Tuning a minibinder against a polysaccharide pyruvyl transferase domain-containing protein

Target sequence: MVKRALWITCGPRGNAGDALLHEVTRALFDGLVELDFRHVSDAAYLRRGDKRTDNVIIGPGGLFVQTNSSRHLHAKLAKQWDEFERKTFFLWSTGVLQQPTEDEAAAVRRVTSRARRIVVRATKEAELLRKIGPVTDPEWAPCASLFTDRLLDVPNRTRDVVVVNLDGFLFTAENAATHPLRRFARHANAQGLEVRSMVNASGDFNPWLLDLFPPIEIDAARFKAALDPSLPGPEFHRRFNEALAAHPSYGARYTDCRFAFGKRLHGWLPFLAFDKPAAFVGMQARRGMPRDYFGDDTFLCAVPRRNPMSQAQLDATADGMIAKLDEFVAHEDVLAARVAERREELWVQLQGQARALADALV

Starting binder: MIEEIKELFKQLENPEITYLQRLEIYAELQKLYQKIVKIFKFKGITIEFIDKLDFFFEQLIDGNSFDPSEVAEEFIEFLKENL

In silico complex, binder last:
Amino acid sequence: MVKRALWITCGPRGNAGDALLHEVTRALFDGLVELDFRHVSDAAYLRRGDKRTDNVIIGPGGLFVQTNSSRHLHAKLAKQWDEFERKTFFLWSTGVLQQPTEDEAAAVRRVTSRARRIVVRATKEAELLRKIGPVTDPEWAPCASLFTDRLLDVPNRTRDVVVVNLDGFLFTAENAATHPLRRFARHANAQGLEVRSMVNASGDFNPWLLDLFPPIEIDAARFKAALDPSLPGPEFHRRFNEALAAHPSYGARYTDCRFAFGKRLHGWLPFLAFDKPAAFVGMQARRGMPRDYFGDDTFLCAVPRRNPMSQAQLDATADGMIAKLDEFVAHEDVLAARVAERREELWVQLQGQARALADALV
Amino acid sequence: MIEEIKELFKQLENPEITYLQRLEIYAELQKLYQKIVKIFKFKGITIEFIDKLDFFFEQLIDGNSFDPSEVAEEFIEFLKENL
Repeated sequence: MVKRALWITCGPRGNAGDALLHEVTRALFDGLVELDFRHVSDAAYLRRGDKRTDNVIIGPGGLFVQTNSSRHLHAKLAKQWDEFERKTFFLWSTGVLQQPTEDEAAAVRRVTSRARRIVVRATKEAELLRKIGPVTDPEWAPCASLFTDRLLDVPNRTRDVVVVNLDGFLFTAENAATHPLRRFARHANAQGLEVRSMVNASGDFNPWLLDLFPPIEIDAARFKAALDPSLPGPEFHRRFNEALAAHPSYGARYTDCRFAFGKRLHGWLPFLAFDKPAAFVGMQARRGMPRDYFGDDTFLCAVPRRNPMSQAQLDATADGMIAKLDEFVAHEDVLAARVAERREELWVQLQGQARALADALV
Repeated sequence: MIEEIKELFKQLENPEITYLQRLEIYAELQKLYQKIVKIFKFKGITIEFIDKLDFFFEQLIDGNSFDPSEVAEEFIEFLKENL
């Protein structure tokens, strides 16, 4: 008999990457666990009748430290803690990515002390959790978005397009006309490659970025009538969320290209799900994830670490992206084969961890 | 410098400014952030601390429902304690 769990995570609100992650996680656990979804920002997690549910799964996502989601999570759990403290917790594809404050560590420890299984998607998440002192040692499994192709049954297509998922902070009115990434665009075009932007969050809808790198067709269609940067900020964000909710992510956003460069985790991993060479333009704590997944930095675009960037750092970013694109063009077939082979190994590991979590439910 | 940051965050609290105007304010905050990072590096403040500042700015952009005044208060207190 399939056991039931209260499932607290992000969903198809505010971020298309979180919407995809919600869909692939639901697909992964289909037939293993009956997931009773709660969005991390819901006013309360327990409804009338939920007192009979013994299992709580938290994740996937950056839910524990220094995010809007973490503020919601800890406040909502605290509000109903008399009910939650009696339940068994499971952490799925989540952990601690940044050094917590003492108050944050205490809040995390309250949850992890009741966790029967902890599965992280980055080795740094496990390292920081061990410093906090969880009862259960963290285990590792790849993010399920690496398997968008098979979990959502999305057919692959290839076009001469490079998709970029870049930080809107990189683009301003002041730097737009002479932006160093115009060199990347010209370089790609000289090789017969069109460059297009992926919009995962409202902040990715930056008019100077989108002037240089027009949105992919699915994103353009999704937001065409809804978004106008001359709208008041709250109205703009509200319309973004409504458009995202009306057009759920299906993974098809990741297929109509040849290569990708992503600043966000879900502007990177789901392209690899289709065996496309894709580089993580990752900052800070997530820089180690290409090495976690592939054993070296082949799928890391070496850029200046900080965000926001100076003009010199933007020039270096353009240089790094150009060099990585040249590497991808020169070695496309070898890199695609390497991704496919590694994904088969990681698929076995992911399925094993999902089943182990399901078997451990009370 | 703190007073200038406070003024920019106060402008973000105005629900009537456009999304484009918010992006312009974020651009000004980026300039001030670059100055802050230089000061912190001169004082020998660690890269982990700078990583927290970078993450903080990402939350300002990606927070569709965040309260700018709450984020600003946390950031200002952090600066007062470390500058």

The binder lies across a site made largely of loops. Its residues 17–20 run along the target's 229–233 stretch, while its second and third helices meet around target Phe169 and reach target Arg305, Arg306 and Pro308. All structures and outcomes here are computed predictions, with no assay behind them. Each step mutates the parent sequence, meaning the best design so far.

1. Q30V/D51L/I61T alters Gln30, which hydrogen-bonds to target Phe169's backbone, Asp51, which pairs with target Arg305, and Ile61, which rests on target Phe169 and Gly203. The variant is predicted to bind neither more nor less strongly, so the parent sequence stays. Both polar links go, but Val30 and Thr61 still cover Phe169, and new contacts with target Met309 may compensate.

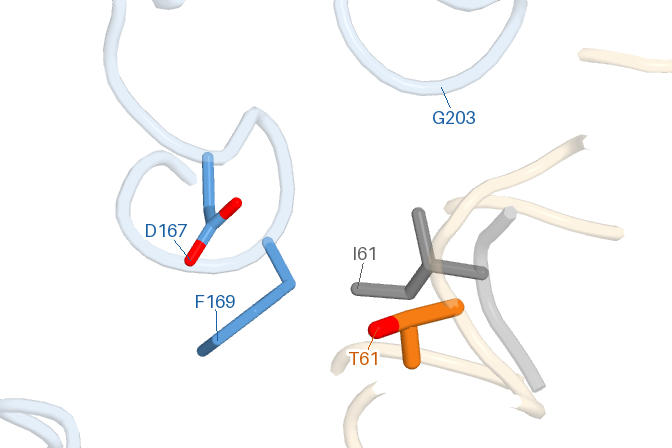
I61T beside target Asp167, Phe169 and Gly203, with the old side chain gray, the new one orange and target residues blue. Only one of the repeated predictions is pictured each time, with dashes for its possible hydrogen bonds; the text goes by what most predictions agree on, which may be fewer bonds.

2. L20A/Y33F/G63A changes Leu20, against target Trp208 and Pro229, Tyr33, against target Pro308, and Gly63, which has no lasting contact. We'd expect binding on par with the parent sequence, which is kept. Ala20 loses Trp208 but retains its backbone hydrogen bond to Pro229, suggesting that the main chain matters most there. Phe33 and Ala63 only graze the target.

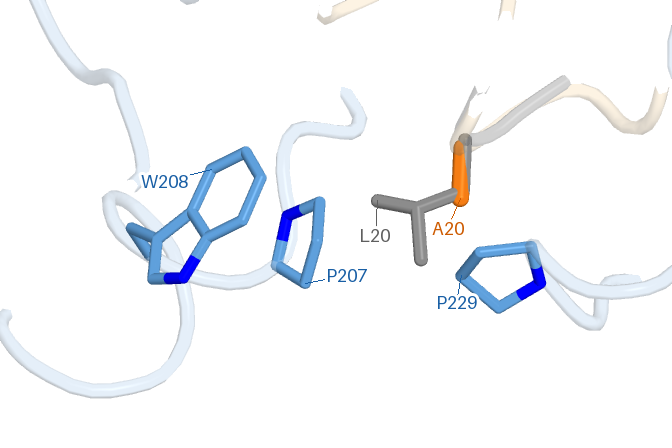
L20A with target Pro207, Trp208 and Pro229.

3. L20K/E24W/A27L replaces Leu20 and Glu24, both near target Trp208, and Ala27, which sits against target Thr172. Grafting these on greatly loosens the predicted grip, and they are dropped. The binder can no longer be placed reliably, leaving no contacts to interpret. Extra bulk at 24 and 27 might crowd this helix face, but that is a guess.

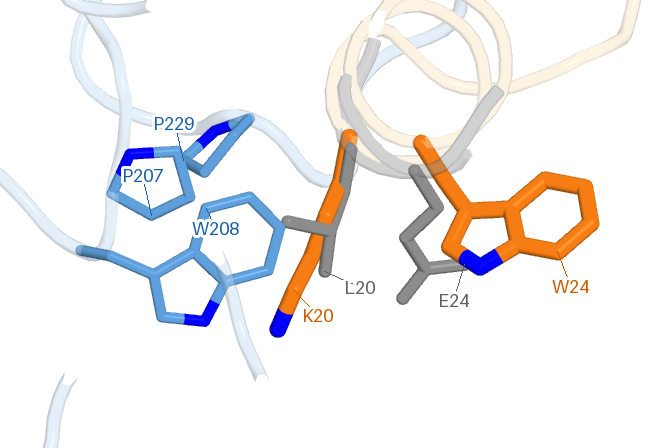
L20K and E24W with target Pro207, Trp208 and Pro229.

4. V37E/D54L/F57Y involves Val37 and Asp54, which skim the target loop around Arg306, and Phe57, which leans on target Phe169. The mutations spare predicted affinity without improving it, so the parent sequence stands. Glu37 pairs with target Arg305 and Leu54 meets target Asn307 and Pro308, while Tyr57 disengages. Gains and losses may cancel.

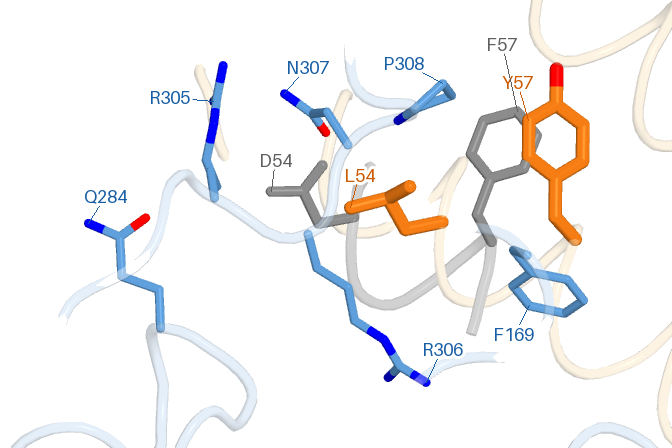
D54L and F57Y with target Phe169 and the Arg305–Pro308 loop.

5. L23N/Y26F/I50W swaps Leu23, nestled against target Asn206, Pro207 and Trp208, Tyr26, on target Phe169, and Ile50, on target Arg306. This variant is modelled as the weaker binder and is discarded. Trp50 still reaches Arg306, but Asn23 and Phe26 both lose touch. A polar asparagine is probably a poor match for the proline and tryptophan rings, though it isn't tested alone.

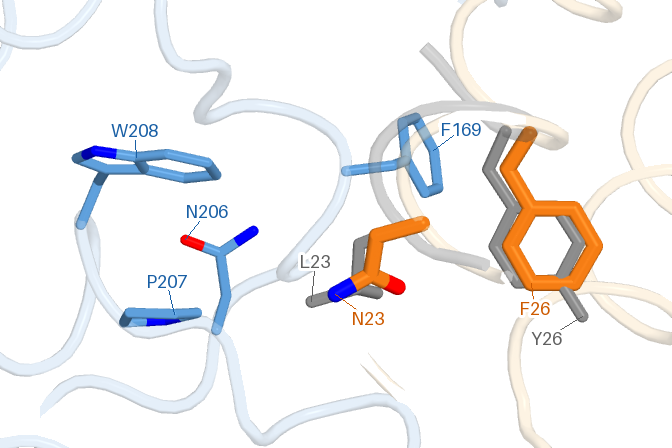
L23N and Y26F with target Phe169, Asn206, Pro207 and Trp208.

6. E58D/V71E shortens Glu58, which brushes target Phe169, Lys263 and Gln284, and puts a charge at Val71, which has no regular partner. We'd expect stronger binding, and this becomes the parent sequence. Asp58 settles against target Asn307, and binder Glu71 forms a salt bridge with target Arg71. The added charge pair is a plausible reason, but either mutation could contribute.

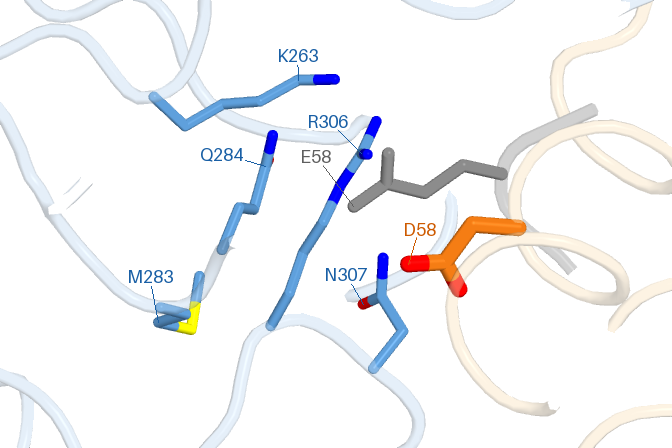
E58D with target Lys263, Gln284, Arg306 and Asn307.

7. Y33R/I61K/E74S changes Tyr33, on target Pro308, Ile61, on target Phe169, and Glu74, salt-bridged to target Arg71. Adding these loosens the computed grip, so they are not kept. Arg33 hydrogen-bonds to target Asn307's backbone, but Ser74 gives up the salt bridge and Lys61 lands near target Lys263 and Arg264. Since threonine was tolerated at 61, charge repulsion is a likelier problem there than losing isoleucine.

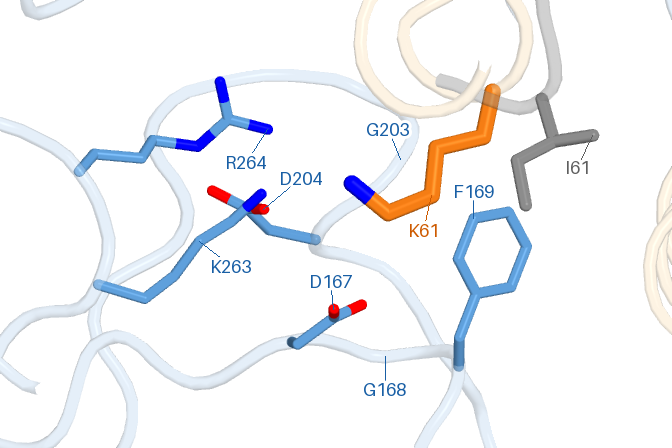
I61K with target Asp167, Phe169, Lys263 and Arg264.

8. Y19H/F49Y/F56M alters Tyr19, which touches target Pro229 and Phe236 and hydrogen-bonds to target Ser202's backbone, Phe49, which is out of contact, and Phe56, against target Gln66. The mutations boost predicted affinity and are carried forward. His19 keeps those contacts and adds a hydrogen bond to target Phe205's backbone, while Tyr49 and Met56 find no new partners. A smaller ring with two polar nitrogens may suit this backbone-lined pocket, although its effect isn't isolated.

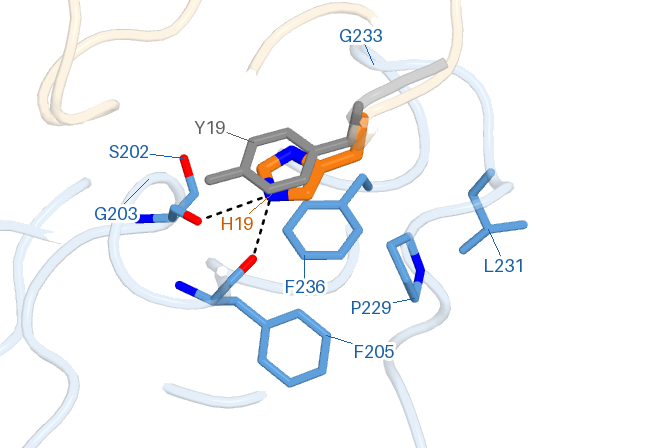
Y19H with target Ser202, Phe205, Pro229, Leu231 and Phe236.

9. L20K/Q59D/D62G replaces Leu20, now against target Pro207, Trp208 and Pro229, Gln59, which grazes target Asn68, and Asp62, backbone-bonded to target Gly203. The variant is predicted to be neither stronger nor weaker, leaving the parent sequence unchanged. Lys20 retains only Pro229 and Asp59 stays peripheral, but the backbone bonds at 20 and 62 survive, which probably explains the tolerance. This points toward E24W or A27L as the trouble in step 3.

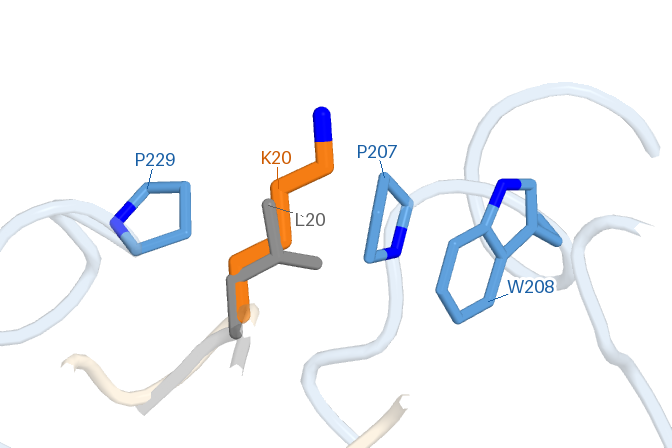
L20K with target Pro207, Trp208 and Pro229.

10. I47E/F66M changes Ile47, against target Arg305, and Phe66, against target Gly233, Pro234 and His237. We'd expect binding to match the parent sequence, which remains in place. Glu47 pairs with target Arg306, and Met66 lies on a different patch, target Asn68 and His72. The new salt bridge brings no net gain, perhaps because the shift at 66 offsets it.

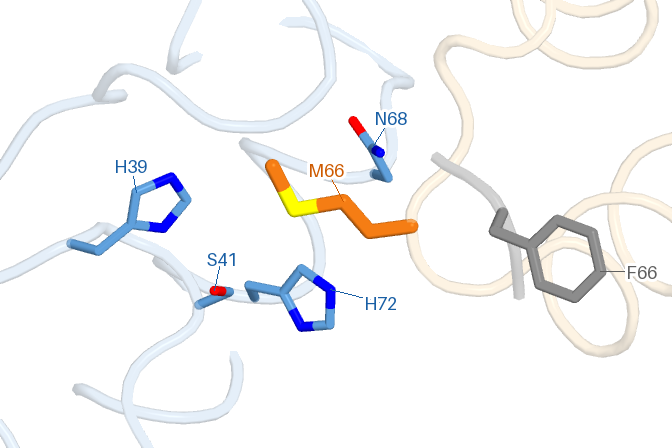
F66M with target His39, Ser41, Asn68 and His72, the old binder laid onto the new pose.

11. K52R/L60P swaps Lys52, salt-bridged to target Glu104, and Leu60, a helix residue that doesn't engage the target. Grafting them on weakens the predicted grip, and both are dropped. Arg52 keeps the salt bridge and adds hydrogen bonds to target Gln66 and Gln99, yet binder Asp58 loses target Phe169 and binder Asp62 loses its bond to target Gly203. Proline distorting the third helix is the natural suspect.

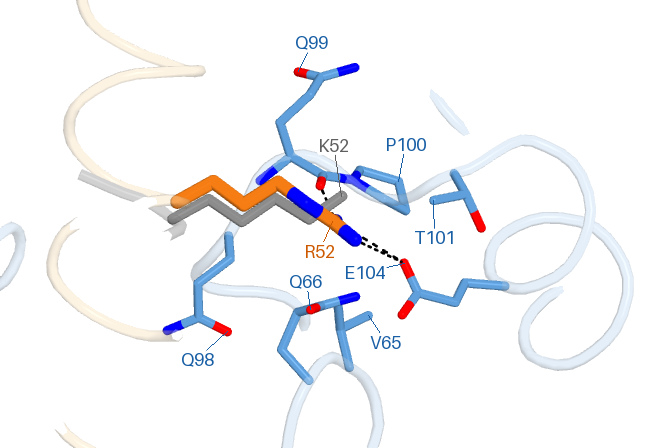
K52R with target Gln66, Gln98, Gln99 and Glu104.

12. R22L/Y33F/F66L alters Arg22, just within reach of target Gly233, Tyr33, on target Pro308, and Phe66, on target Gly233, Pro234 and His237. The mutations severely compromise computed affinity and are discarded. Leu22 stays marginal and Phe33 holds Pro308, but Leu66 loses contact, and binder Leu23 leaves target Trp208. Y33F was tolerated earlier, so 22 or 66 looks more responsible, though the contacts don't fully explain so large a drop.

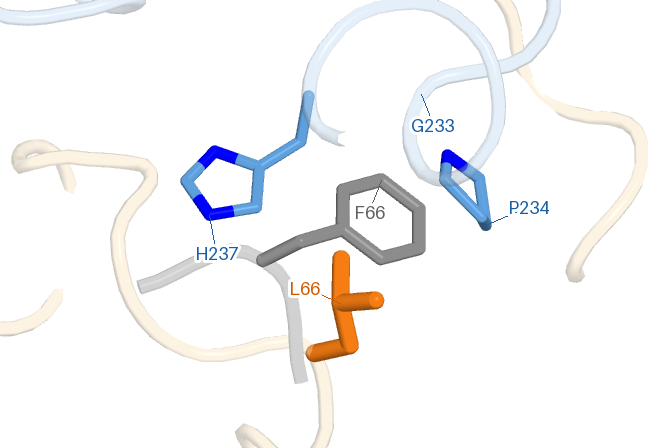
F66L with target Gly233, Pro234 and His237.

13. K31A/K52V/E74R changes Lys31, Lys52 and Glu74, which form salt bridges with target Glu174, Glu104 and Arg71, respectively. The variant is predicted to be by far the weaker binder, so the parent sequence stays. Ala31 makes no lasting contact, Val52 rests on target Gln98, and Arg74 faces Arg71 with the same charge. Losing these pairings together while adding repulsion is the likely cause.

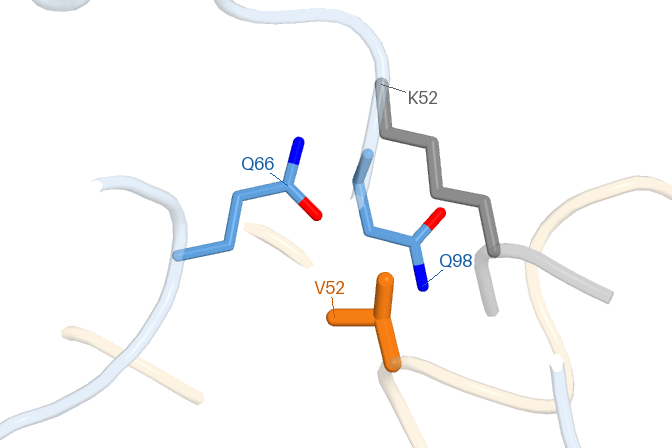
K52V with target Gln66 and Gln98, the old binder laid onto the new pose.

14. I50V/G63M/E71Y replaces Ile50, lightly touching target Arg306, Gly63, close to target Ser202 and Gly203, and Glu71, paired with target Arg71. We'd expect weaker binding, and the set is not kept. Val50 meets Arg306, Met63 meets Gly203, and Tyr71 trades the salt bridge for hydrogen bonds to the target's backbone. Binder Asp62 loses its bond to Gly203, so methionine may crowd a loop that accepted alanine, or the missing charge may matter.

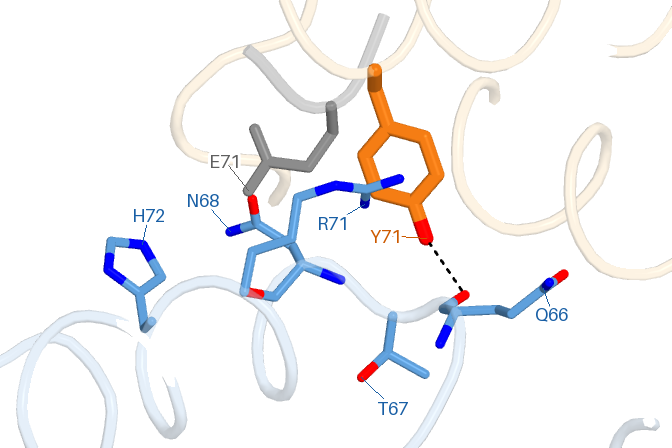
E71Y with target Gln66, Asn68, Arg71 and His72.

15. L20K/I47D/D58H revisits Leu20, on target Pro207, Trp208 and Pro229, Ile47, on target Arg305, and Asp58, which touches target Phe169, Lys263 and Asn307 but sits near acidic target Asp167. Adding these improves the predicted grip, giving a new parent sequence. Lys20 keeps its backbone bond, Asp47 pairs with Arg305, and His58 lies against Phe169 and target Met283. Binder Asp54 also gains a salt bridge to target Arg306. Better charge matching and relief of the repulsion at 58 probably both help.

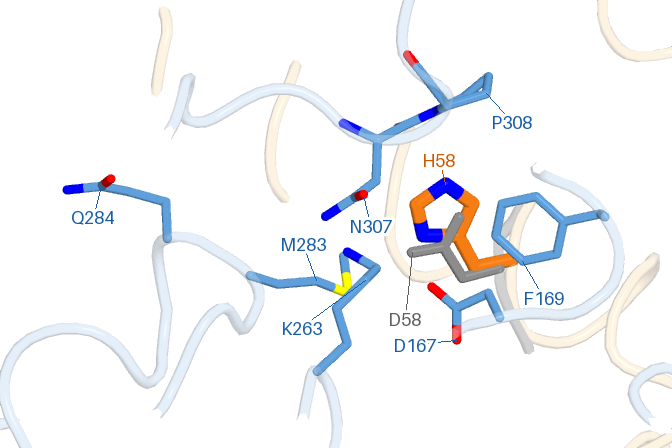
D58H with target Asp167, Phe169, Lys263, Met283 and Asn307.

16. F55L/D62T/F66K changes Phe55, on target Gln66 and Met283, Asp62, salt-bridged to target Arg264, and Phe66, now spread over target His39, Val40, Ser41, Asn68 and His72. The mutations compromise predicted affinity and are dropped. Leu55 shifts to target Gln98, Thr62 keeps its backbone bond but loses the salt bridge, and Lys66 makes only glancing contact. Glycine was tolerated at 62 in an earlier background, so the lost aromatic rings seem the likelier cause.

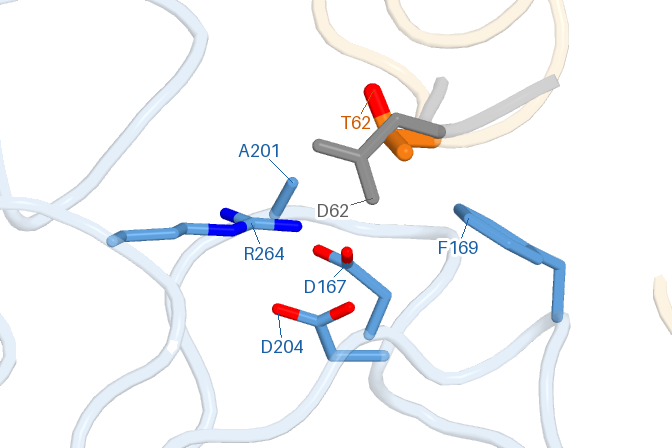
D62T with target Asp167, Phe169, Asp204 and Arg264.

The best design comes from step 15 and is predicted to bind far better than the start, carrying Y19H/L20K/I47D/F49Y/F56M/E58H/V71E.

Final binder: MIEEIKELFKQLENPEITHKQRLEIYAELQKLYQKIVKIFKFKGITDEYIDKLDFMFHQLIDGNSFDPSEEAEEFIEFLKENL

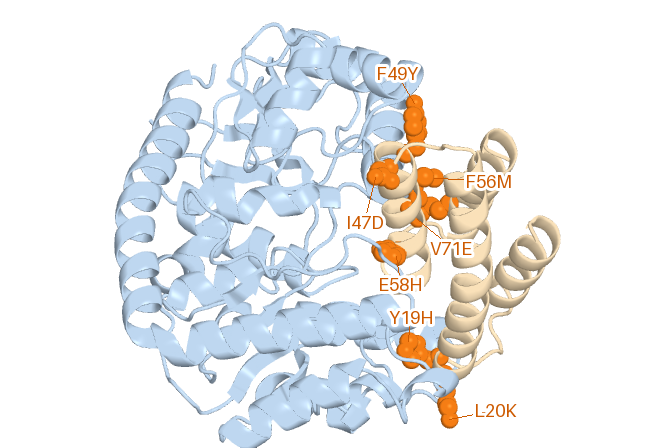
The final complex, target pale blue and binder pale orange, with side chains that differ from the start as orange spheres.

So what does this target want? The predictions favor backbone hydrogen bonds from binder residues 17–20 to the target's 229–233 stretch, with a hydrogen-bonding ring such as histidine at 19 and some freedom at 20. They favor a hydrophobic side chain at 23 against target Trp208, and binder Gln30, His58 and Ile61 around target Phe169. Acids at binder 47, 51 and 54 complement target Arg305 and Arg306, while bases at binder 31 and 52 meet target Glu174 and Glu104. Acids at binder 71 and 74 and phenylalanines at 55 and 66 look worth keeping, though their contacts vary between models.

The predictions disfavor added bulk at binder 24, 27 and 63, proline at 60, positive charge at 61 or 74, leucine or lysine at 66, and removing several salt bridges at once. Every step combines mutations, so these single-position preferences remain inferences.